Student: The target is the protein component of ribonuclease P from Alcaligenaceae. Its site spans a helix and neighbouring strands and loops.

Target sequence: MSGAKFPKSARLLRPNEFTQALRGKRIGRGAFFMLNRYIHYSAPDSSARLGLVIAKRHAPKAASRNAIKRVIRESFRVRRHELAPGDYVVRLHCKIPACSLTELKKITRQELDSLFDSAK

Starting nanobody: DVQLVESGGGLVQAGGSLRLSCAASGFTFSKSNMYWGRQAPGKGREWVSGIFGNEGFTAYASSVKGRFTISRDNAKNTLYLQMNNLKPEDTALYYCAKFEVGGGGYSGGDGGEYWGQGTQVTVSS

This is the structural model for those sequences.
């Protein structure tokens, strides 16, 4: 079965990969999250890969950062093979709202589902 | 063009209520994530509440949960914020916001943000 797995090859791991993807085009913005994409013109058939920038200054608690990362990865995982090829970086661009962890997860999922769906 | 116009602000005594409206045009309102924010004098912007997509999920900042209710009327393209049991700490310029989700596909459109001009809410003790 192929499809919605999230292997290491679908992750941005090296600093230069993150730098390159962050210099890519901003293709979407939510109230809290921003999505950039860098296209690999030399490897146009490559699948979508994901990097996350979830700064401590915007989400001080580790539990919040981990919850955000897990939700974003899941939203990406189920869509990965439908997304346009490229390196995607999701960045938390401002302080998370003062709300429960349950609400934070829901807000995150709704924004990222919208951002990833518009990138297909 | 996206337009967002807030109204319904004013001066109210602590414990009172106000209902804010945000008239929207220029986009598919019923499917958009919509937000209320506020900015008190001398402070940064604070997210207050959001209403999300087709499923109508709502979320609130802890400071207003249980007192404020976000809703929308898709027939009127209007977003609402019902504010009950108002406190002096709620004094702020209130604005609605929409964020543009990119155009899709490999070249996707630029994301952007849209804000109304805001409506002032002043709560006296």
């Amino acid at each position: 079965m192929s499809g919605a797995k999230f292997p290491k090859s679908a992750r941005l791991l090296r600093p230069n990969e993150f730098t390159q993807a962050l210099r890519g085009k901003r293709i979407g913005r939510g109230a809290f999250f921003m999505l950039n994409r860098y296209i690999h013109y030399s490897a146009p058939d490559s699948s979508a890969r994901l990097g996350l920038v979830i700064a401590k200054r915007h989400a001080p608690k580790a539990a919040s950062r981990n919850a955000i990362k897990r939700v974003i990865r899941e939203s990406f995982r189920v869509r990965r093979h439908e997304l346009a090829p490229g390196d995607y970086v999701v960045r938390l661009h401002c302080k998370i709202p003062a709300c429960s962890l349950t609400e934070l997860k829901k807000i995150t999922r709704q924004e990222l589902d919208s951002l990833f769906d518009s990138a297909k | 063009d996206v337009q967002l116009v807030e109204s319904g602000g004013g001066l109210v005594q602590a414990g009172g209520s106000l209902r804010l409206s945000c008239a929207a045009s220029g986009f598919t309102f019923s499917k958009s994530n919509m937000y209320w924010g506020r900015q008190a004098p001398g402070k940064g912007r604070e997210w207050v509440s959001g209403i999300f997509g087709n499923e109508g999920f709502t979320a609130y900042a802890s400071s207003v949960k249980g007192r404020f209710t976000i809703s929308r009327d898709n027939a009127k393209n209007t977003l609402y914020l019902q504010m009950n049991n108002l406190k002096p700490e709620d004094t702020a310029l209130y604005y609605c916001a929409k964020f543009e989700v990119g155009g899709g596909g490999y070249s996707g459109g630029d994301g952007g943000e849209y804000w109304g001009q805001g409506t002032q809410v002043t709560v006296s003790s």

Tutor: All structures and outcomes here are computed, not measured. Numbering runs sequentially along each chain, without an antibody scheme.

Student: Would you keep or drop the binder variant Tyr35Phe + Gly105Asp + Gly111Tyr?

Tutor: Drop it; predicted binding suffers. Phenylalanine lacks the hydroxyl for Tyr35's hydrogen bond to target Glu111, and the original glycines bond through their backbones to target Arg37 and Arg26. No reliable pose emerges, and the edits' effects can't be separated.

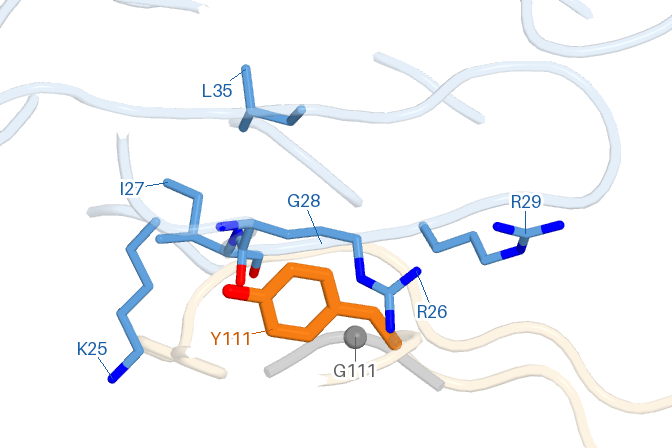
Gly111Tyr is overlaid on the earlier pose, with the old residue gray, the new orange, and target residues including Arg26 blue. Here and below, any dashes link polar atoms that lie close in one sampled model; a bond that most other predictions lack is treated as absent in the text.

Student: A colleague asks how Ala59Arg + Ser107Lys compares with the working design. Your opinion?

Tutor: It is predicted to bind more poorly. Binder Ala59 rests against target Ile107, while Ser107 grazes target Lys25. Crowding or charge repulsion could matter, but the new pose is uncertain.

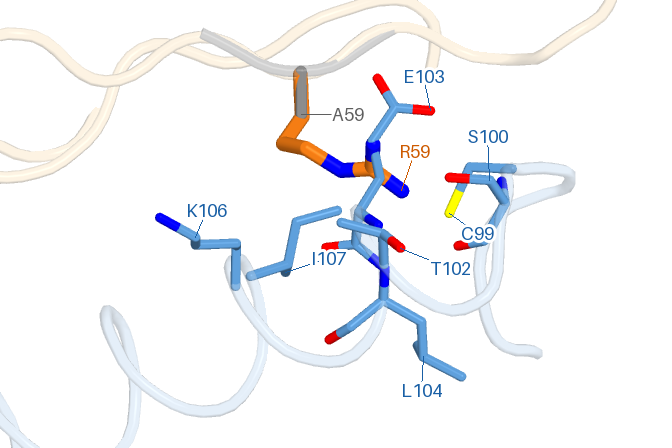
Ala59Arg is overlaid on the earlier pose beside target Glu103, Lys106 and Ile107.

Student: Is Asn33Ser + Val101Leu likely to strengthen binding?

Tutor: No, predicted binding weakens. Asn33 hydrogen-bonds to target Ser114, and Val101 fits against target Ser114, Leu115 and Ser118. Side-chain length may matter, though there is no dependable pose to check.

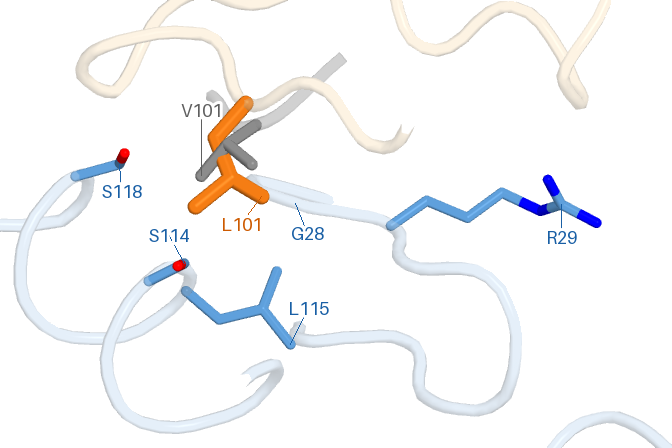
Val101Leu appears with target Ser114, Leu115 and Ser118.

Student: After Phe99Leu + Gly102Ala + Tyr106His, does binding go up or down?

Tutor: Down, in the prediction. In CDR3, Phe99 covers target Arg29, Gly30 and Ala31, Gly102 pairs backbones with target Ile27, and Tyr106 makes little contact. Losing the flat ring at 99 may hurt, but the variant's placement is unresolved.

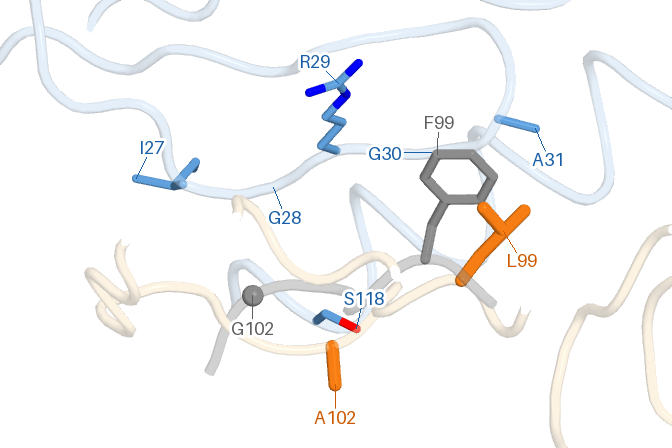
Phe99Leu + Gly102Ala appears with target Ile27 through Ala31.

Student: Keep or drop Phe52Tyr + Gly104Ser?

Tutor: Keep it as the working design; predicted binding improves. The CDR2 ring at 52 shifts from target Ile107 and Gln110 to Gln110 and Glu111, polar neighbours that may suit a hydroxyl. Binder Phe99 also gains contact with Glu111. Yet position 104 loses its backbone bond to target Ser118, and Tyr35 its bond to Glu111, so the contacts don't fully explain the gain.

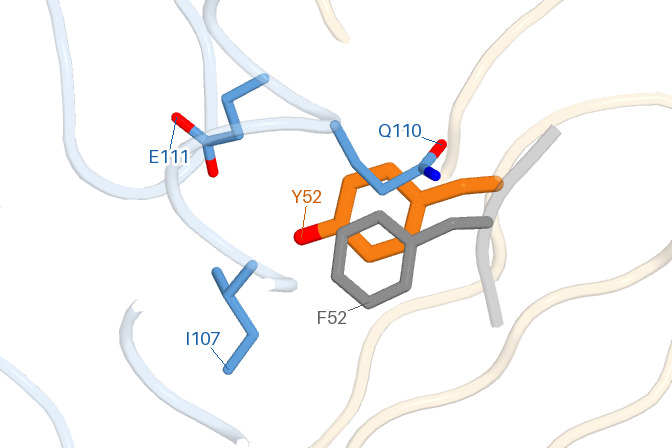
Phe52Tyr appears with target Ile107, Gln110 and Glu111.

Student: What should I tell my colleague about Phe99Asp + Glu100Phe + Ser107Phe?

Tutor: Expect poorer binding. Aspartate gives up Phe99's packing against target Gly30 and Glu111. Position 100 keeps its backbone bond to target Arg29 but loses its salt bridge to Arg26. Binder Phe107 gains contact with target Gly28 and Arg29, apparently without compensating.

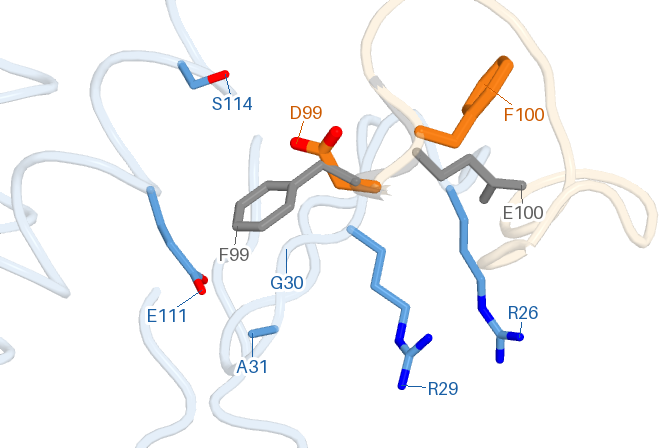
Phe99Asp + Glu100Phe appears with target Arg26, Arg29, Gly30 and Glu111.

Student: Is Tyr52Phe + Asn54His likely to help?

Tutor: No, predicted binding weakens greatly. Tyr52 lies against target Gln110 and Glu111, while Asn54 has no lasting contact. Without a trustworthy new pose, the size of the loss is unexplained.

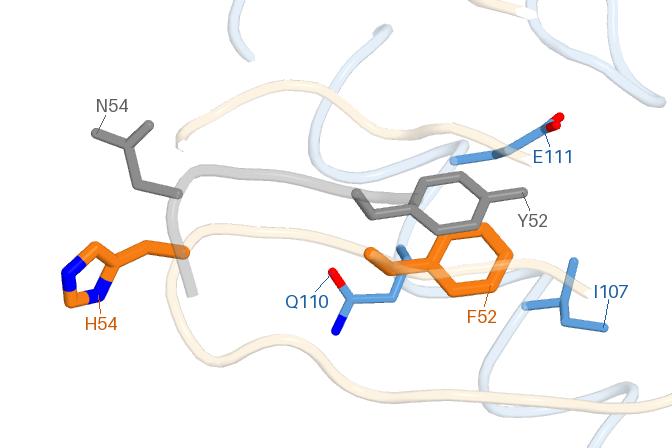
Tyr52Phe + Asn54His appears with target Ile107, Gln110 and Glu111.

Student: Which way does binding go after Asn33Val + Gly112Ala?

Tutor: Far down, in the prediction, with no settled pose. Valine's side chain cannot replace Asn33's hydrogen bond to target Ser114. Gly112 makes no steady contact, though its flexibility could matter.

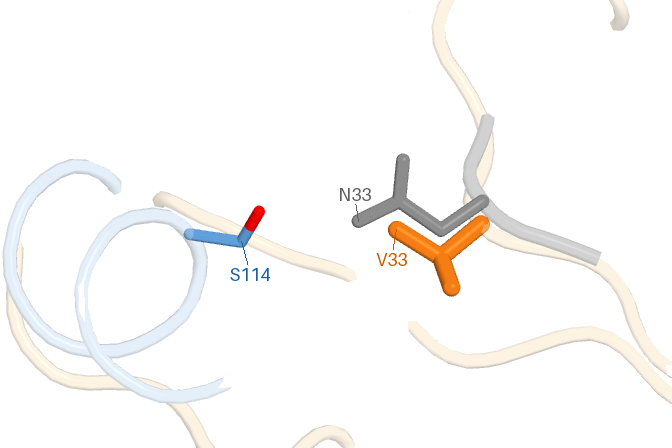
Asn33Val is overlaid on the earlier pose beside target Ser114.

Student: Would you keep Ala59Arg + Val101Phe?

Tutor: Drop it; predicted binding suffers badly. Ala59 touches target Ile107 and Val101 touches target Ser118. The larger replacements may not fit against the helix, though their placement is uncertain.

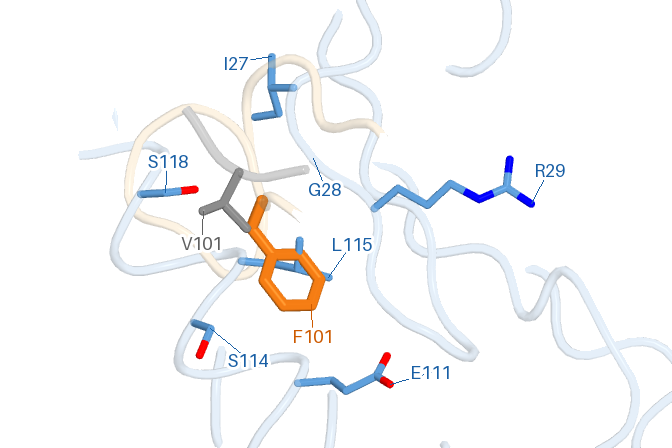
Val101Phe is overlaid on the earlier pose beside target Ser114, Leu115 and Ser118.

Student: My colleague wonders about Tyr52Phe + Ser104Gly + Gly105Ser. Stronger or weaker?

Tutor: Weaker, as modelled. The ring at 52 moves back from target Glu111 to Ile107, neither 104 nor 105 holds the target, and binder Val101 loses target Ser118. No single cause stands out.

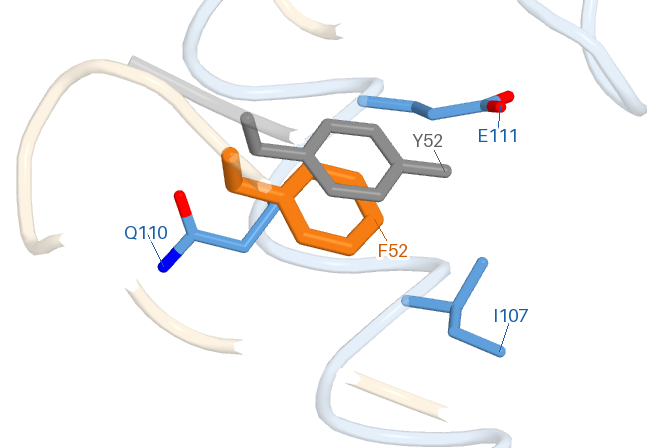
Tyr52Phe appears with target Ile107, Gln110 and Glu111.

Student: Is Tyr52Phe + Glu100Gly + Gly102Ala likely to strengthen binding?

Tutor: Yes, predicted binding improves, making this the working design. Phe52 again trades target Glu111 for Ile107, and binder Tyr35 regains its bond to Glu111. Positions 100 and 102 keep their backbone bonds to target Arg29 and Ile27, and Ala102 adds packing against Ile27. These gains may outweigh the lost salt bridge to target Arg26, but no edit earns the credit alone.

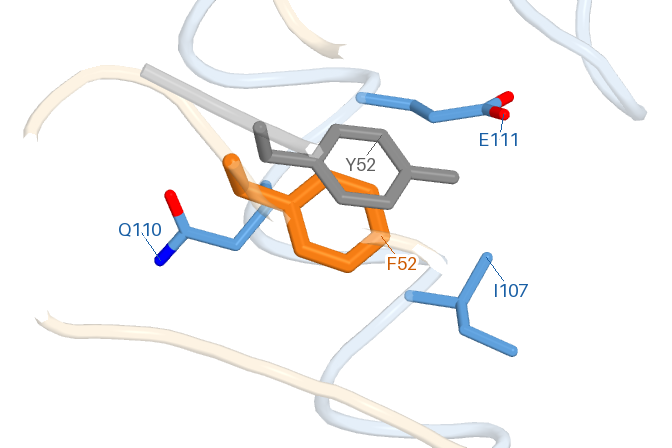
Tyr52Phe is shown beside target Ile107, Gln110 and Glu111.

Student: After Phe99His, does binding rise or fall?

Tutor: Predicted binding falls sharply. Phenylalanine covers target Arg29, Gly30 and Ala31, whereas histidine touches Gly30 and Glu111. Binder Tyr35 loses its bond to Glu111, and binder Glu113 its salt bridge to Arg29. This lone edit suggests that the larger, nonpolar ring also supports neighbouring contacts.

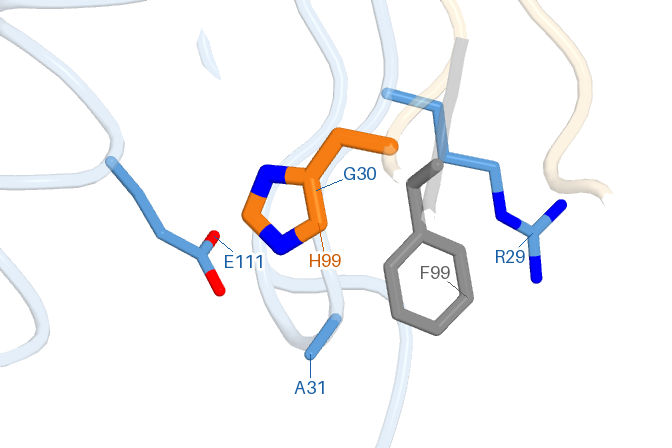
Phe99His appears with target Arg29, Gly30, Ala31 and Glu111.

Student: Keep or drop Phe57Asp?

Tutor: Keep it as the working design; predicted binding improves. In CDR2, Phe57 leans on target Lys106 and Gln110. Aspartate still touches Lys106 and adds a salt bridge, while binder Thr58's backbone gains a hydrogen bond to that lysine. Complementary charge probably explains the gain.

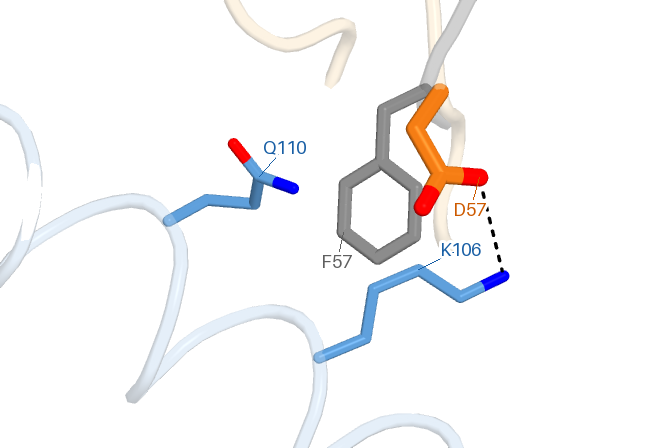
Phe57Asp appears with target Lys106 and Gln110.

Student: My colleague asks about Gly53Ala + Phe99Glu + Val101Ile. How does it compare?

Tutor: It is predicted to bind far more poorly. Glu99 hydrogen-bonds to target Ser114, but replaces packing against target Gly30 and Ala31 with a negative charge near Glu111, probably causing repulsion. Position 101 loses its hold on target Leu115, and 53 has no steady contact either way.

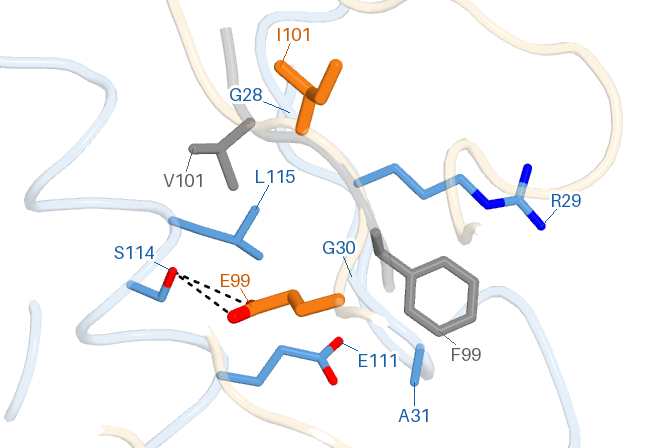
Phe99Glu + Val101Ile appears with target Gly30, Glu111, Ser114 and Leu115.

Student: Is Asp57Phe + Gly100Glu likely to help?

Tutor: No, predicted binding weakens greatly, and no reliable pose emerges. These reversions remove the charge that pairs with target Lys106 and restore a side chain where Gly100 bonds to target Arg29's backbone. Either could contribute.

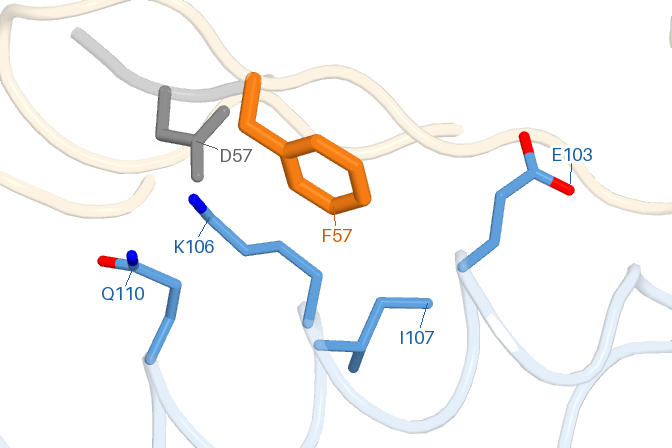
Asp57Phe appears with target Glu103, Lys106 and Gln110.

Student: Where does binding go after Phe52Trp + Ala59Lys + Glu113Ile?

Tutor: Far down, in the prediction. Phe52 and Ala59 both touch target Ile107, where extra bulk may clash, and isoleucine cannot replace Glu113's salt bridge to target Arg29. The new pose is too uncertain to confirm this.

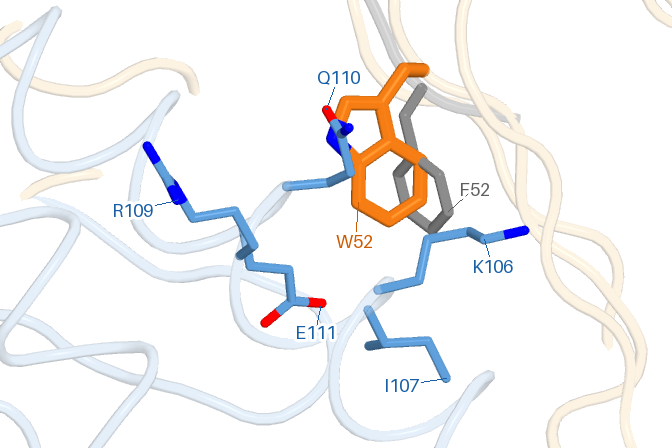
Phe52Trp is overlaid on the earlier pose beside target Ile107 and Gln110.

Student: Would you keep or drop Ser104Phe + Gly112Ala?

Tutor: Either way; predicted binding hardly shifts, so the working design stays. Phe104 rests against target Ser118, which serine only grazes, while position 112 loses a faint contact with target Arg29. The added packing brings no clear net gain.

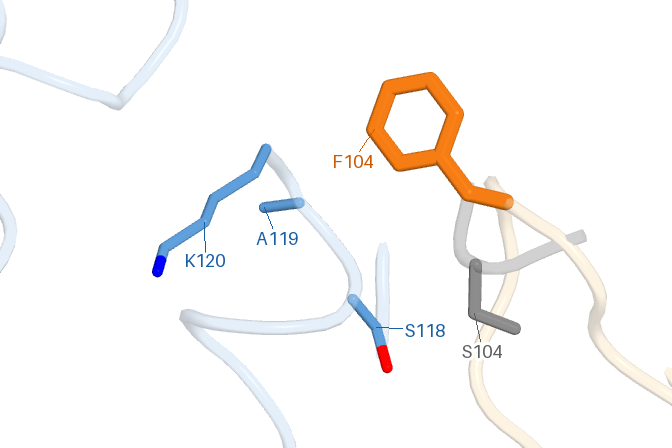
Ser104Phe appears with target Ser118, Ala119 and Lys120.

Student: Which design is best overall?

Tutor: The one carrying Phe57Asp + Glu100Gly + Gly102Ala + Gly104Ser. It is predicted to bind far better than the start, with a confidently modelled interface.

Its sequence: DVQLVESGGGLVQAGGSLRLSCAASGFTFSKSNMYWGRQAPGKGREWVSGIFGNEGDTAYASSVKGRFTISRDNAKNTLYLQMNNLKPEDTALYYCAKFGVAGSGYSGGDGGEYWGQGTQVTVSS

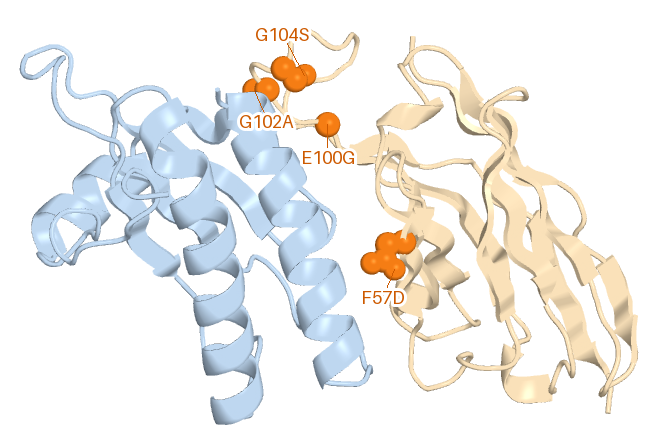
The whole complex shows the target pale blue, the binder pale orange, and side chains that differ from the start as orange spheres.

Student: What does this target want from a binder?

Tutor: Along the target helix, the predictions favor aspartate at binder position 57 facing Lys106, with binder Trp47, Phe52 and a small Ala59 around target Ile107. Binder Asn33 and Tyr35 supply hydrogen bonds to target Ser114 and Glu111, while binder Lys65 and Glu113 pair with target Glu103 and Arg29.

In CDR3, they favor phenylalanine at 99 over target Gly30 and Ala31, a compact Val101 against target Leu115, and small residues at 100 and 102 whose backbones pair with the target strand.

They most clearly disfavor histidine at 99. On the less direct evidence of combined edits, they also argue against acids at 99, long positive side chains at 59, extra bulk at 101, and removing the hydrogen-bonding groups at 33 and 35.